# Mutating a helical minibinder against a DUF4325 domain-containing protein

The target is a DUF4325 domain-containing protein from Eubacteriales.

Target sequence: MHDVKVYLEFDKMITSLAGNRLGREVYKKQIADKMTDKGVLAILPEYIEDIASSFYEGIFAELKEKYGTERAHELLSIYTNNEYINNKMNDIRETYGV

Starting binder sequence: QSLEEIIQEIFEGLEDALEYIYLQLVRFLKENGGTKKQFKAAGKAYEAMRKRLKKMKKELLAAASQ

Structure prediction before any mutation:
């Protein structure tokens, strides 16, 4: 179980999250300061309808660089009720080894 | 600079360009009343092209190691 919940916010009311740089910035500005050894559950706003592989790679990049892929996914989980996004995140992990 | 480093730099630029095109398409759809179907199609196309780009990079790096 993750110790901390973080409700992600975006500067614009966007529906599709994309960009490695955006992913890295979201981690750095909204998640990193709250990270613990029990990890963070990051909550996507419900207006988000899609997440691109570049964004997914970006938001995990610093954790992956520091702790490796397996530990990174133990430390950070992205939560949404959107089944399309959940399936896509699984596909991204399988396809890109993130 | 090695051939491998040159290949990696080129493909980094290609991925950036592909993502830029995708983000411009998403912006266009948002500004012009794009449907959820159109946003989904754009994302699907981006992912397919990105996957192909990474495969090409992998093949060129393998060839360069010979």
């Amino acid at each position: 179980m993750h110790d901390v919940k973080v409700y992600l916010e975006f500067d614009k009311m966007i529906t599709s999250l994309a960009g490695n740089r955006l992913g890295r910035e979201v981690y750095k500005k909204q998640i990193a300061d709250k990270m613990t050894d029990k990890g963070v559950l990051a909550i996507l706003p419900e207006y988000i309808e899609d997440i691109a592989s570049s964004f997914y790679e970006g938001i995990f990049a610093e954790l992956k660089e520091k702790y490796g892929t397996e530990r990174a996914h133990e430390l950070l989980s992205i939560y949404t009720n959107n089944e399309y996004i959940n399936n896509k995140m699984n596909d991204i992990r399988e396809t890109y080894g993130v | 600079q090695s051939l491998e480093e040159i290949i990696q730099e080129i493909f980094e630029g290609l991925e950036d360009a592909l993502e830029y095109i995708y983000l411009q398409l998403v912006r266009f759809l948002k500004e012009n009343g794009g449907t959820k179907k159109q946003f989904k199609a754009a994302g699907k196309a981006y992912e397919a092209m990105r996957k192909r780009l990474k495969k090409m990079k992998k093949e060129l790096l393998a060839a360069a190691s010979q």

Every structure and binding outcome here is a computed prediction, with no measurement behind it.

Variant 1. The starting binder, our first working design, receives F39→I, Y46→I and K51→Y, all in helix 2. F39 only grazes target S16, Y46 rests against target A52 and hydrogen-bonds to target S54, and K51 lies against target T95. Together, these mutations are expected to weaken the complex. Neither isoleucine keeps a steady contact, although Y51 meets target T95 and Y96 and makes a backbone hydrogen bond to the latter. Elsewhere, binder K30 gains bonds to target T15 and E49, while binder E15 comes near the similarly charged target E57. Lost aromatic contacts or charge repulsion may outweigh the gains, but no single mutation can be blamed. The working design stays as it is.

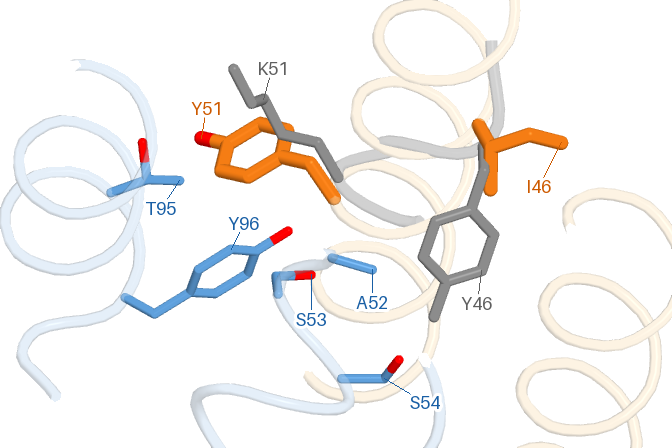
Binder K51→Y and Y46→I, with old side chains in gray, new ones in orange, and target A52, S53, S54, T95 and Y96 in blue. Only one of the repeated predictions is pictured each time, with dashes for its possible hydrogen bonds; the text counts only contacts that most of the models share.

Variant 2. E47→R reverses a charge in binder helix 2. The glutamate nestles against target S53 and K88, hydrogen-bonding to the serine's backbone and side chain and forming a salt bridge with the lysine. On this prediction, E47→R would make binding much weaker. The binder can no longer be placed reliably on the target, so there are no new contacts to read. Arginine probably fails to replace the hydrogen-bond acceptors and brings a positive charge up to target K88. E47 stays.

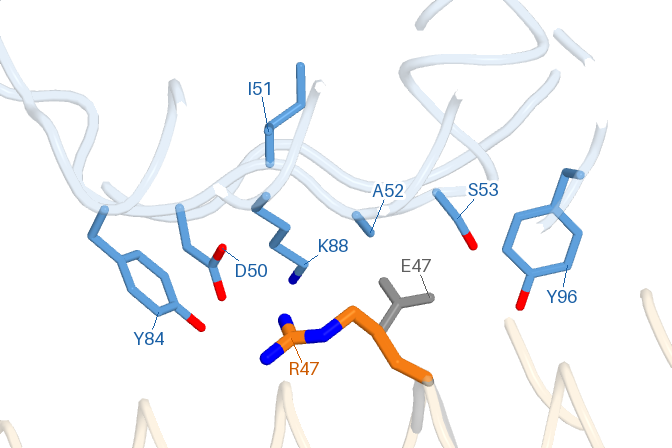
Binder E47→R laid onto the earlier design's pose, near target D50, S53 and K88.

Variant 3. K54→V puts a short, branched side chain in binder helix 2, where the lysine leans on target Y96. As long as K54→V is included, the binder is predicted to outbind the working design. Valine keeps the contact with target Y96, and binder K30 gains a hydrogen bond to the backbone of target K12. A compact nonpolar group plausibly suits the aromatic ring better than a flexible, charged one does. K54→V is carried into the working design.

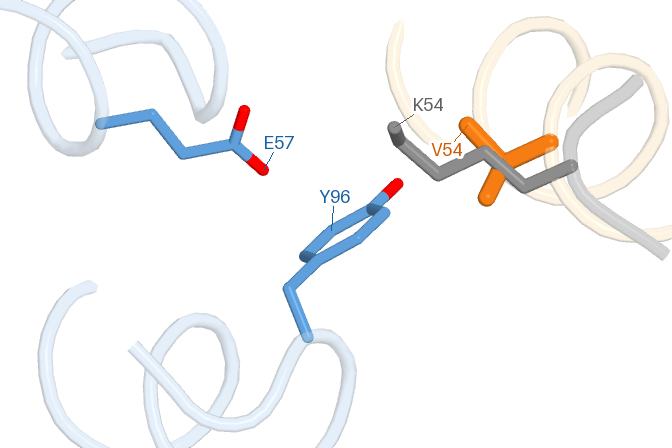
Binder K54→V beside target E57 and Y96.

Variant 4. R50→Y changes a helix 2 arginine that, in the updated working design, hydrogen-bonds to target S53, forms a salt bridge with target E57 and touches target Y96. With R50→Y introduced, the predicted affinity falls sharply. No trustworthy arrangement of the complex emerges. Tyrosine can pack and donate a hydrogen bond, but it has no charge to pair with target E57, which is a likely cause of the loss. The mutation is dropped.

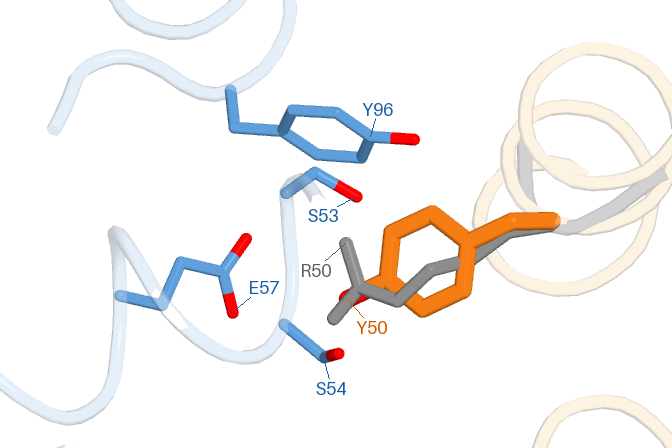
Binder R50→Y laid onto the earlier design's pose, with target S53, S54, E57 and Y96.

Variant 5. R50→N places a small, neutral amide where the same binder arginine reaches target S53, E57 and Y96. For the R50→N variant, computed affinity relative to the working design falls steeply. Again the binder's position is uncertain. Polarity alone appears insufficient here, since asparagine has neither the reach nor the charge of arginine. R50 is retained.

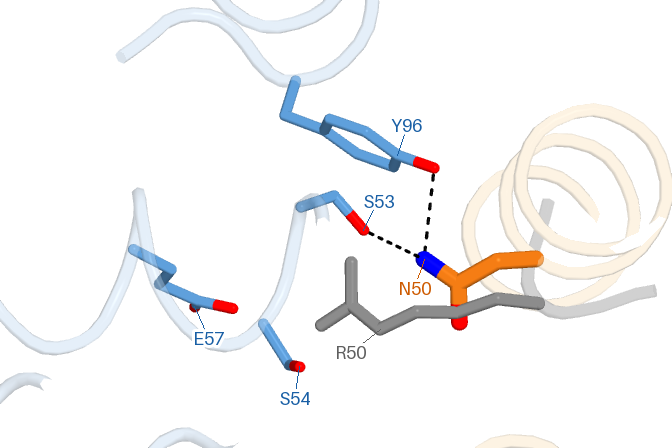
Binder R50→N with target S53, S54, E57 and Y96.

Variant 6. E47→I substitutes a hydrophobic side chain for the binder glutamate that bonds to target S53 and K88. The E47→I variant is set against the working design, and its modelled binding is far inferior. It yields no dependable bound structure. Isoleucine adds no positive charge, so repulsion is unlikely to be the whole story at this position. Loss of the carboxylate would explain both this result and that of E47→R. The working design keeps E47.

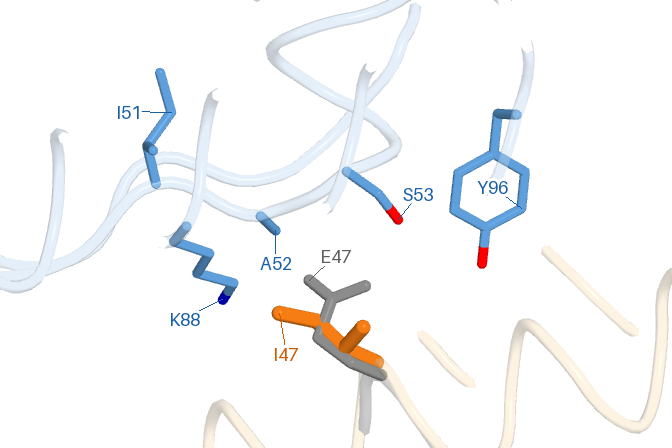
Binder E47→I superimposed on the earlier design's pose, near target A52, S53 and K88.

Variant 7. Y46→Q exchanges a ring for a flexible amide in binder helix 2, where the tyrosine hydrogen-bonds to target S54. Note that Y46→Q is expected to leave the strength of the complex about unchanged. Glutamine only brushes target A52. Meanwhile, binder Y22 gains packing and a hydrogen bond with target S16, and binder K30 loses its bond to the target K12 backbone. Either the tyrosine's hydrogen bond contributes little or the new contacts compensate, which cautions against blaming variant 1 on the loss of Y46 alone. The mutation is not adopted.

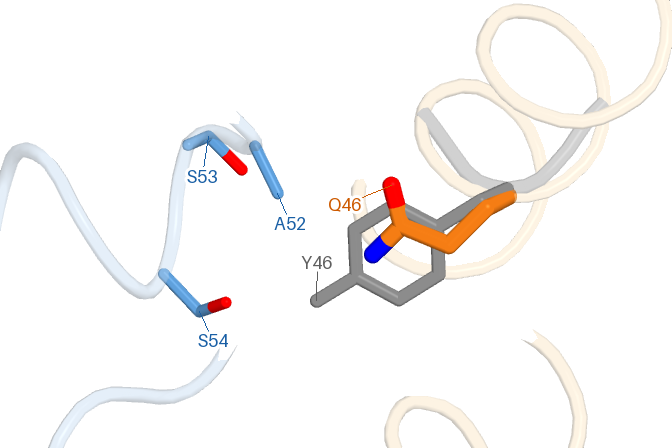
Binder Y46→Q beside target A52, S53 and S54.

Variant 8. Y20→D and E31→D in binder helix 1 are combined with R50→Y in helix 2. Neither Y20 nor E31 has a lasting contact with the target, whereas R50 engages target S53, E57 and Y96. On this prediction, the combination would make binding much weaker. The complex is too uncertain to assign contacts. R50→Y alone does similar damage in variant 4, so it could account for this result, leaving the effect of the aspartates unknown. None of these mutations is kept.

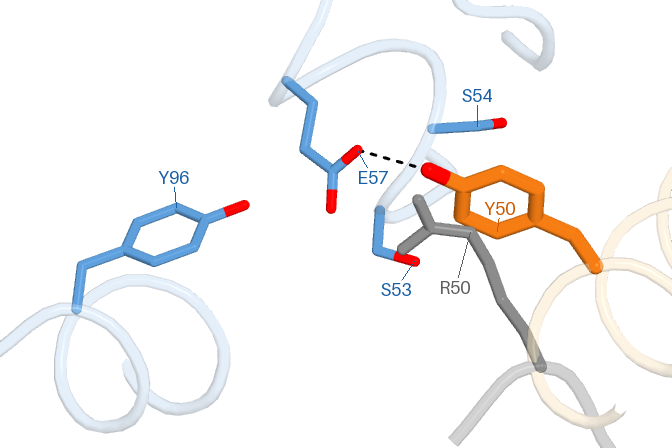
The binder's R50→Y mutation in variant 8, with target S53, S54, E57 and Y96.

Variant 9. V26→T in binder helix 1 accompanies K40→P and E47→N in helix 2. V26 makes no consistent contact, K40 lies against target Y84, and E47 bonds to target S53 and K88. As long as this set is included, the binder is expected to underperform the working design by a wide margin. No clear binding mode is found. Asparagine can hydrogen-bond but cannot form the salt bridge, which fits the earlier losses at position 47. Proline may also distort helix 2, so the causes cannot be separated. The set is discarded.

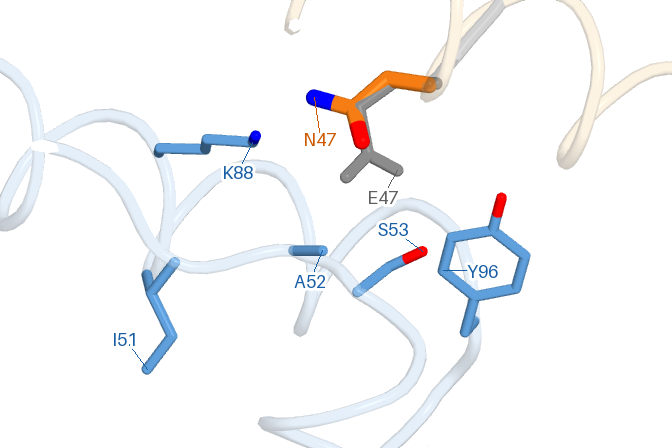
Binder E47→N laid onto the earlier design's pose, near target A52, S53 and K88.

Variant 10. V54→I slightly enlarges the binder side chain that sits against target Y96. With V54→I introduced, the predicted affinity holds roughly steady. Isoleucine touches the same tyrosine, while binder K30 loses its hydrogen bond to the target K12 backbone. Either branched hydrophobic residue seems to serve, with no evident benefit from the extra carbon. The working design keeps V54.

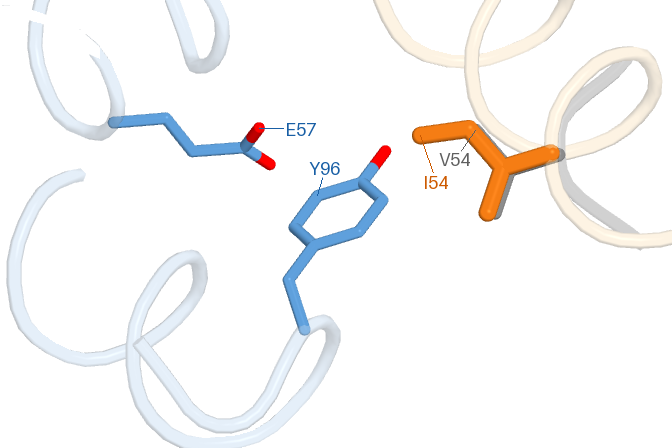
Binder V54→I beside target E57 and Y96.

Variant 11. Y22→F, V26→K and K30→L run along one face of binder helix 1. Y22 rests on target A18, V26 has no stable partner on the target, and K30 hydrogen-bonds to the target K12 backbone. For this variant, predicted affinity relative to the working design falls. F22 still meets target A18, and K26 contacts target S16 and A18, hydrogen-bonding to the serine. However, L30 only skims target M13, and binder K40 loses touch with target Y84. Removing the hydrogen-bond donor at position 30 or partly burying a charge at 26 may cost more than the new contacts repay, though neither is tested alone. The working design is unchanged.

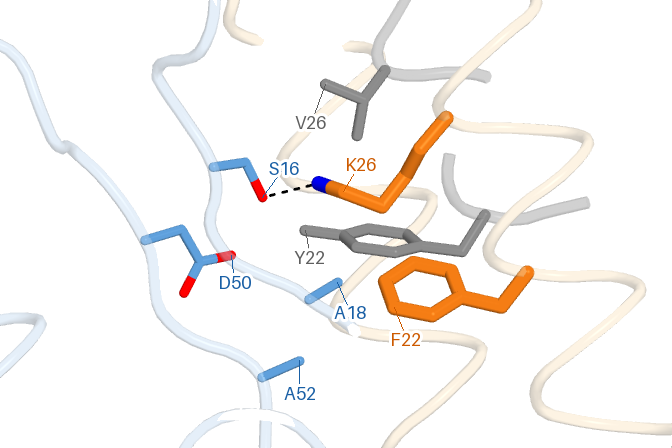
Binder Y22→F and V26→K with target S16, A18, D50 and A52.

Variant 12. K30→P replaces the helix 1 lysine that bonds to the backbone of target K12. Set against the working design, the K30→P variant shows far inferior computed binding. Its placement on the target is unresolved. Proline lacks the backbone NH that a helix uses for hydrogen bonding, so it may disrupt helix 1. That seems likelier than the lost bond to target K12, which also disappears in variants 7 and 10 at little cost. K30 stays.

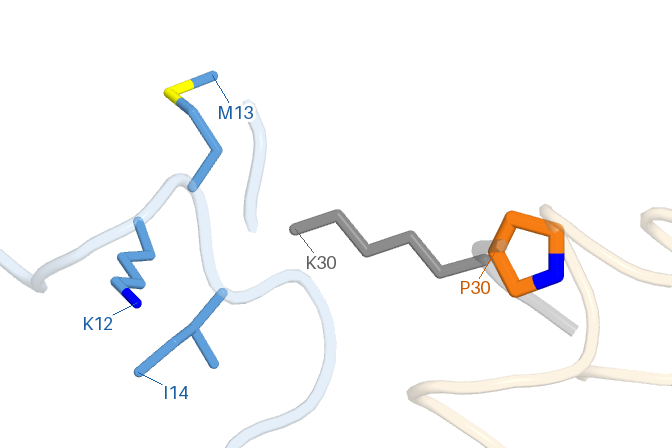
Binder K30→P superimposed on the earlier design's pose, beside target K12, M13 and I14.

Variant 13. E47→Y puts an aromatic ring in place of the binder glutamate that engages target S53 and K88. Note that E47→Y is expected to weaken the complex greatly. The variant gives no credible bound arrangement. Positive, aliphatic and aromatic replacements have now each fared badly alone, as has an amide among other mutations. The simplest inference is that this site favors a negatively charged hydrogen-bond acceptor. E47 is retained.

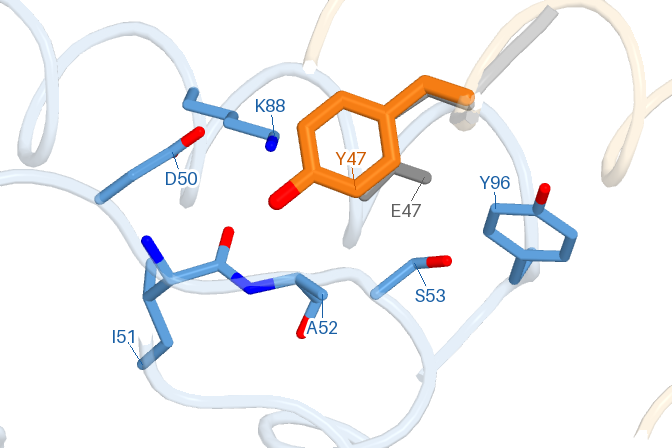
Binder E47→Y laid onto the earlier design's pose, near target D50, S53 and K88.

Variant 14. R50→E reverses the charge of the binder residue that pairs with target E57 and contacts target S53 and Y96. On this prediction, R50→E would make binding far weaker. Its contacts cannot be established, but glutamate would presumably repel target E57. Since neutral replacements also do poorly, the common explanation is probably the loss of a long, positively charged side chain. R50 remains.

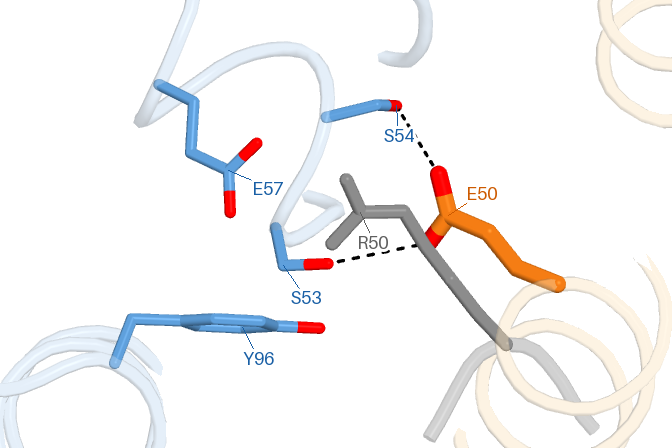
Binder R50→E with target S53, S54, E57 and Y96.

Variant 15. L23→Y and R27→Y in binder helix 1 come with G43→F in helix 2. L23 touches target A18, R27 has no persistent contact, and G43 scarcely reaches target D50. With these mutations included, the binder is predicted to outbind the working design by a wide margin. Y23 lies against target I14 and A18 and hydrogen-bonds to the A18 backbone. Y27 also meets target I14 and hydrogen-bonds to target D11, while F43 fits against target S16, D50, I51 and A52. The binder shifts, and its E19 gains packing with target R21 and hydrogen bonds to the backbones of target R21 and L22. In exchange, binder K30 and E47 lose their bonds to the backbones of target K12 and S53, respectively, and binder K40 leaves target Y84. The rings probably fill unused space against the target's loops, although the credit belongs to the group. All three are carried into the working design.

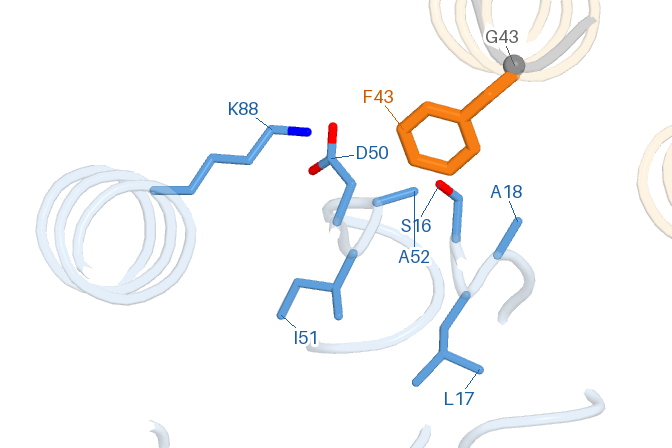
Binder G43→F, with the old binder laid onto the new pose, near target S16, D50, I51 and A52.

Variant 16. D16→S and E19→A in binder helix 1 are joined by K36→Y in helix 2. D16 and K36 make only glancing contact with target R21 and E49, respectively. E19 sits against target G19 and R21 and hydrogen-bonds to the backbones of target N20, R21 and L22. With these mutations introduced, the predicted affinity falls sharply. S16 and Y36 of the binder remain peripheral, and its A19 hardly reaches target G19. Binder Y22 also loses a hydrogen bond to the target S16 backbone, and binder Y27 loses its packing with target I14. E19→A is the leading suspect, though it is not isolated: a carboxylate suits the exposed NH groups at the start of a target helix, and alanine's side chain cannot bond to them. The mutations are not kept.

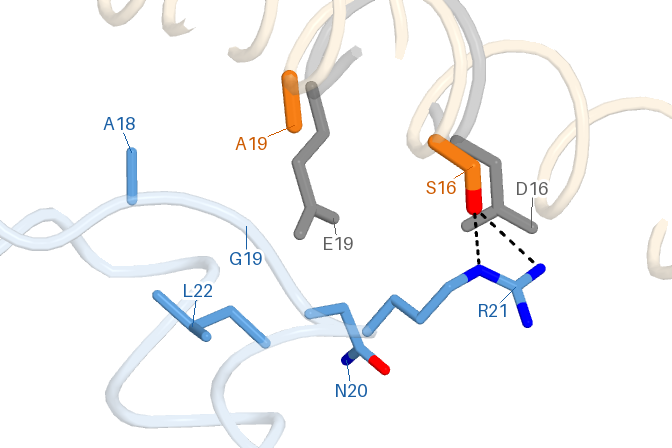
Binder E19→A and D16→S beside target G19, N20, R21 and L22.

The best design overall is variant 15, which carries L23→Y, R27→Y, G43→F and K54→V. It is predicted to bind far better than the starting binder, and its interface is modelled with confidence.

Final binder sequence: QSLEEIIQEIFEGLEDALEYIYYQLVYFLKENGGTKKQFKAAFKAYEAMRKRLVKMKKELLAAASQ

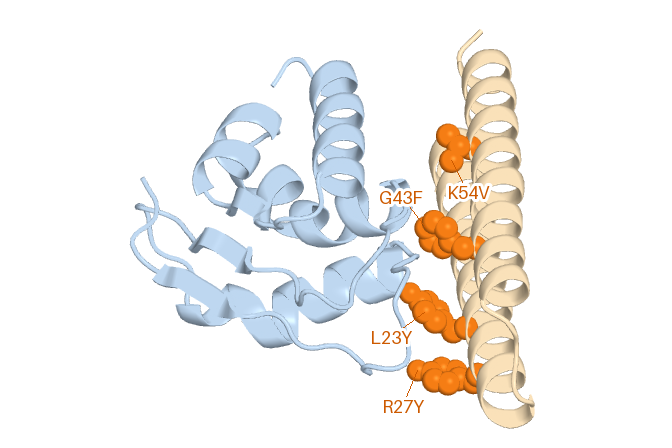
The whole final complex, with the target in pale blue, the binder in pale orange and side chains that differ from the start as orange spheres.

For this target, the predictions favor complementary charges on binder helix 2. Glutamate at 47 pairs with target K88, despite lying near the negative target D50, and arginine at 50 pairs with target E57 while hydrogen-bonding to target S53. On helix 1, they favor glutamate at 19 to cap the target helix at N20 to L22, although that evidence comes from a combined variant.

Around these polar anchors, the predictions favor aromatic residues against the target's loops: tyrosines at binder 23 and 27 near target I14 and phenylalanine at 43 near target S16 and D50 to A52, supported as a set. Binder Y22, K30 and Y46 complete the interface, with glutamine tolerated at 46 in an earlier design. Valine or isoleucine suits binder position 54, though it is not among the final design's main contacts. The predictions argue against neutralizing or reversing the charges at 47 and 50, trimming E19, or putting proline into either helix.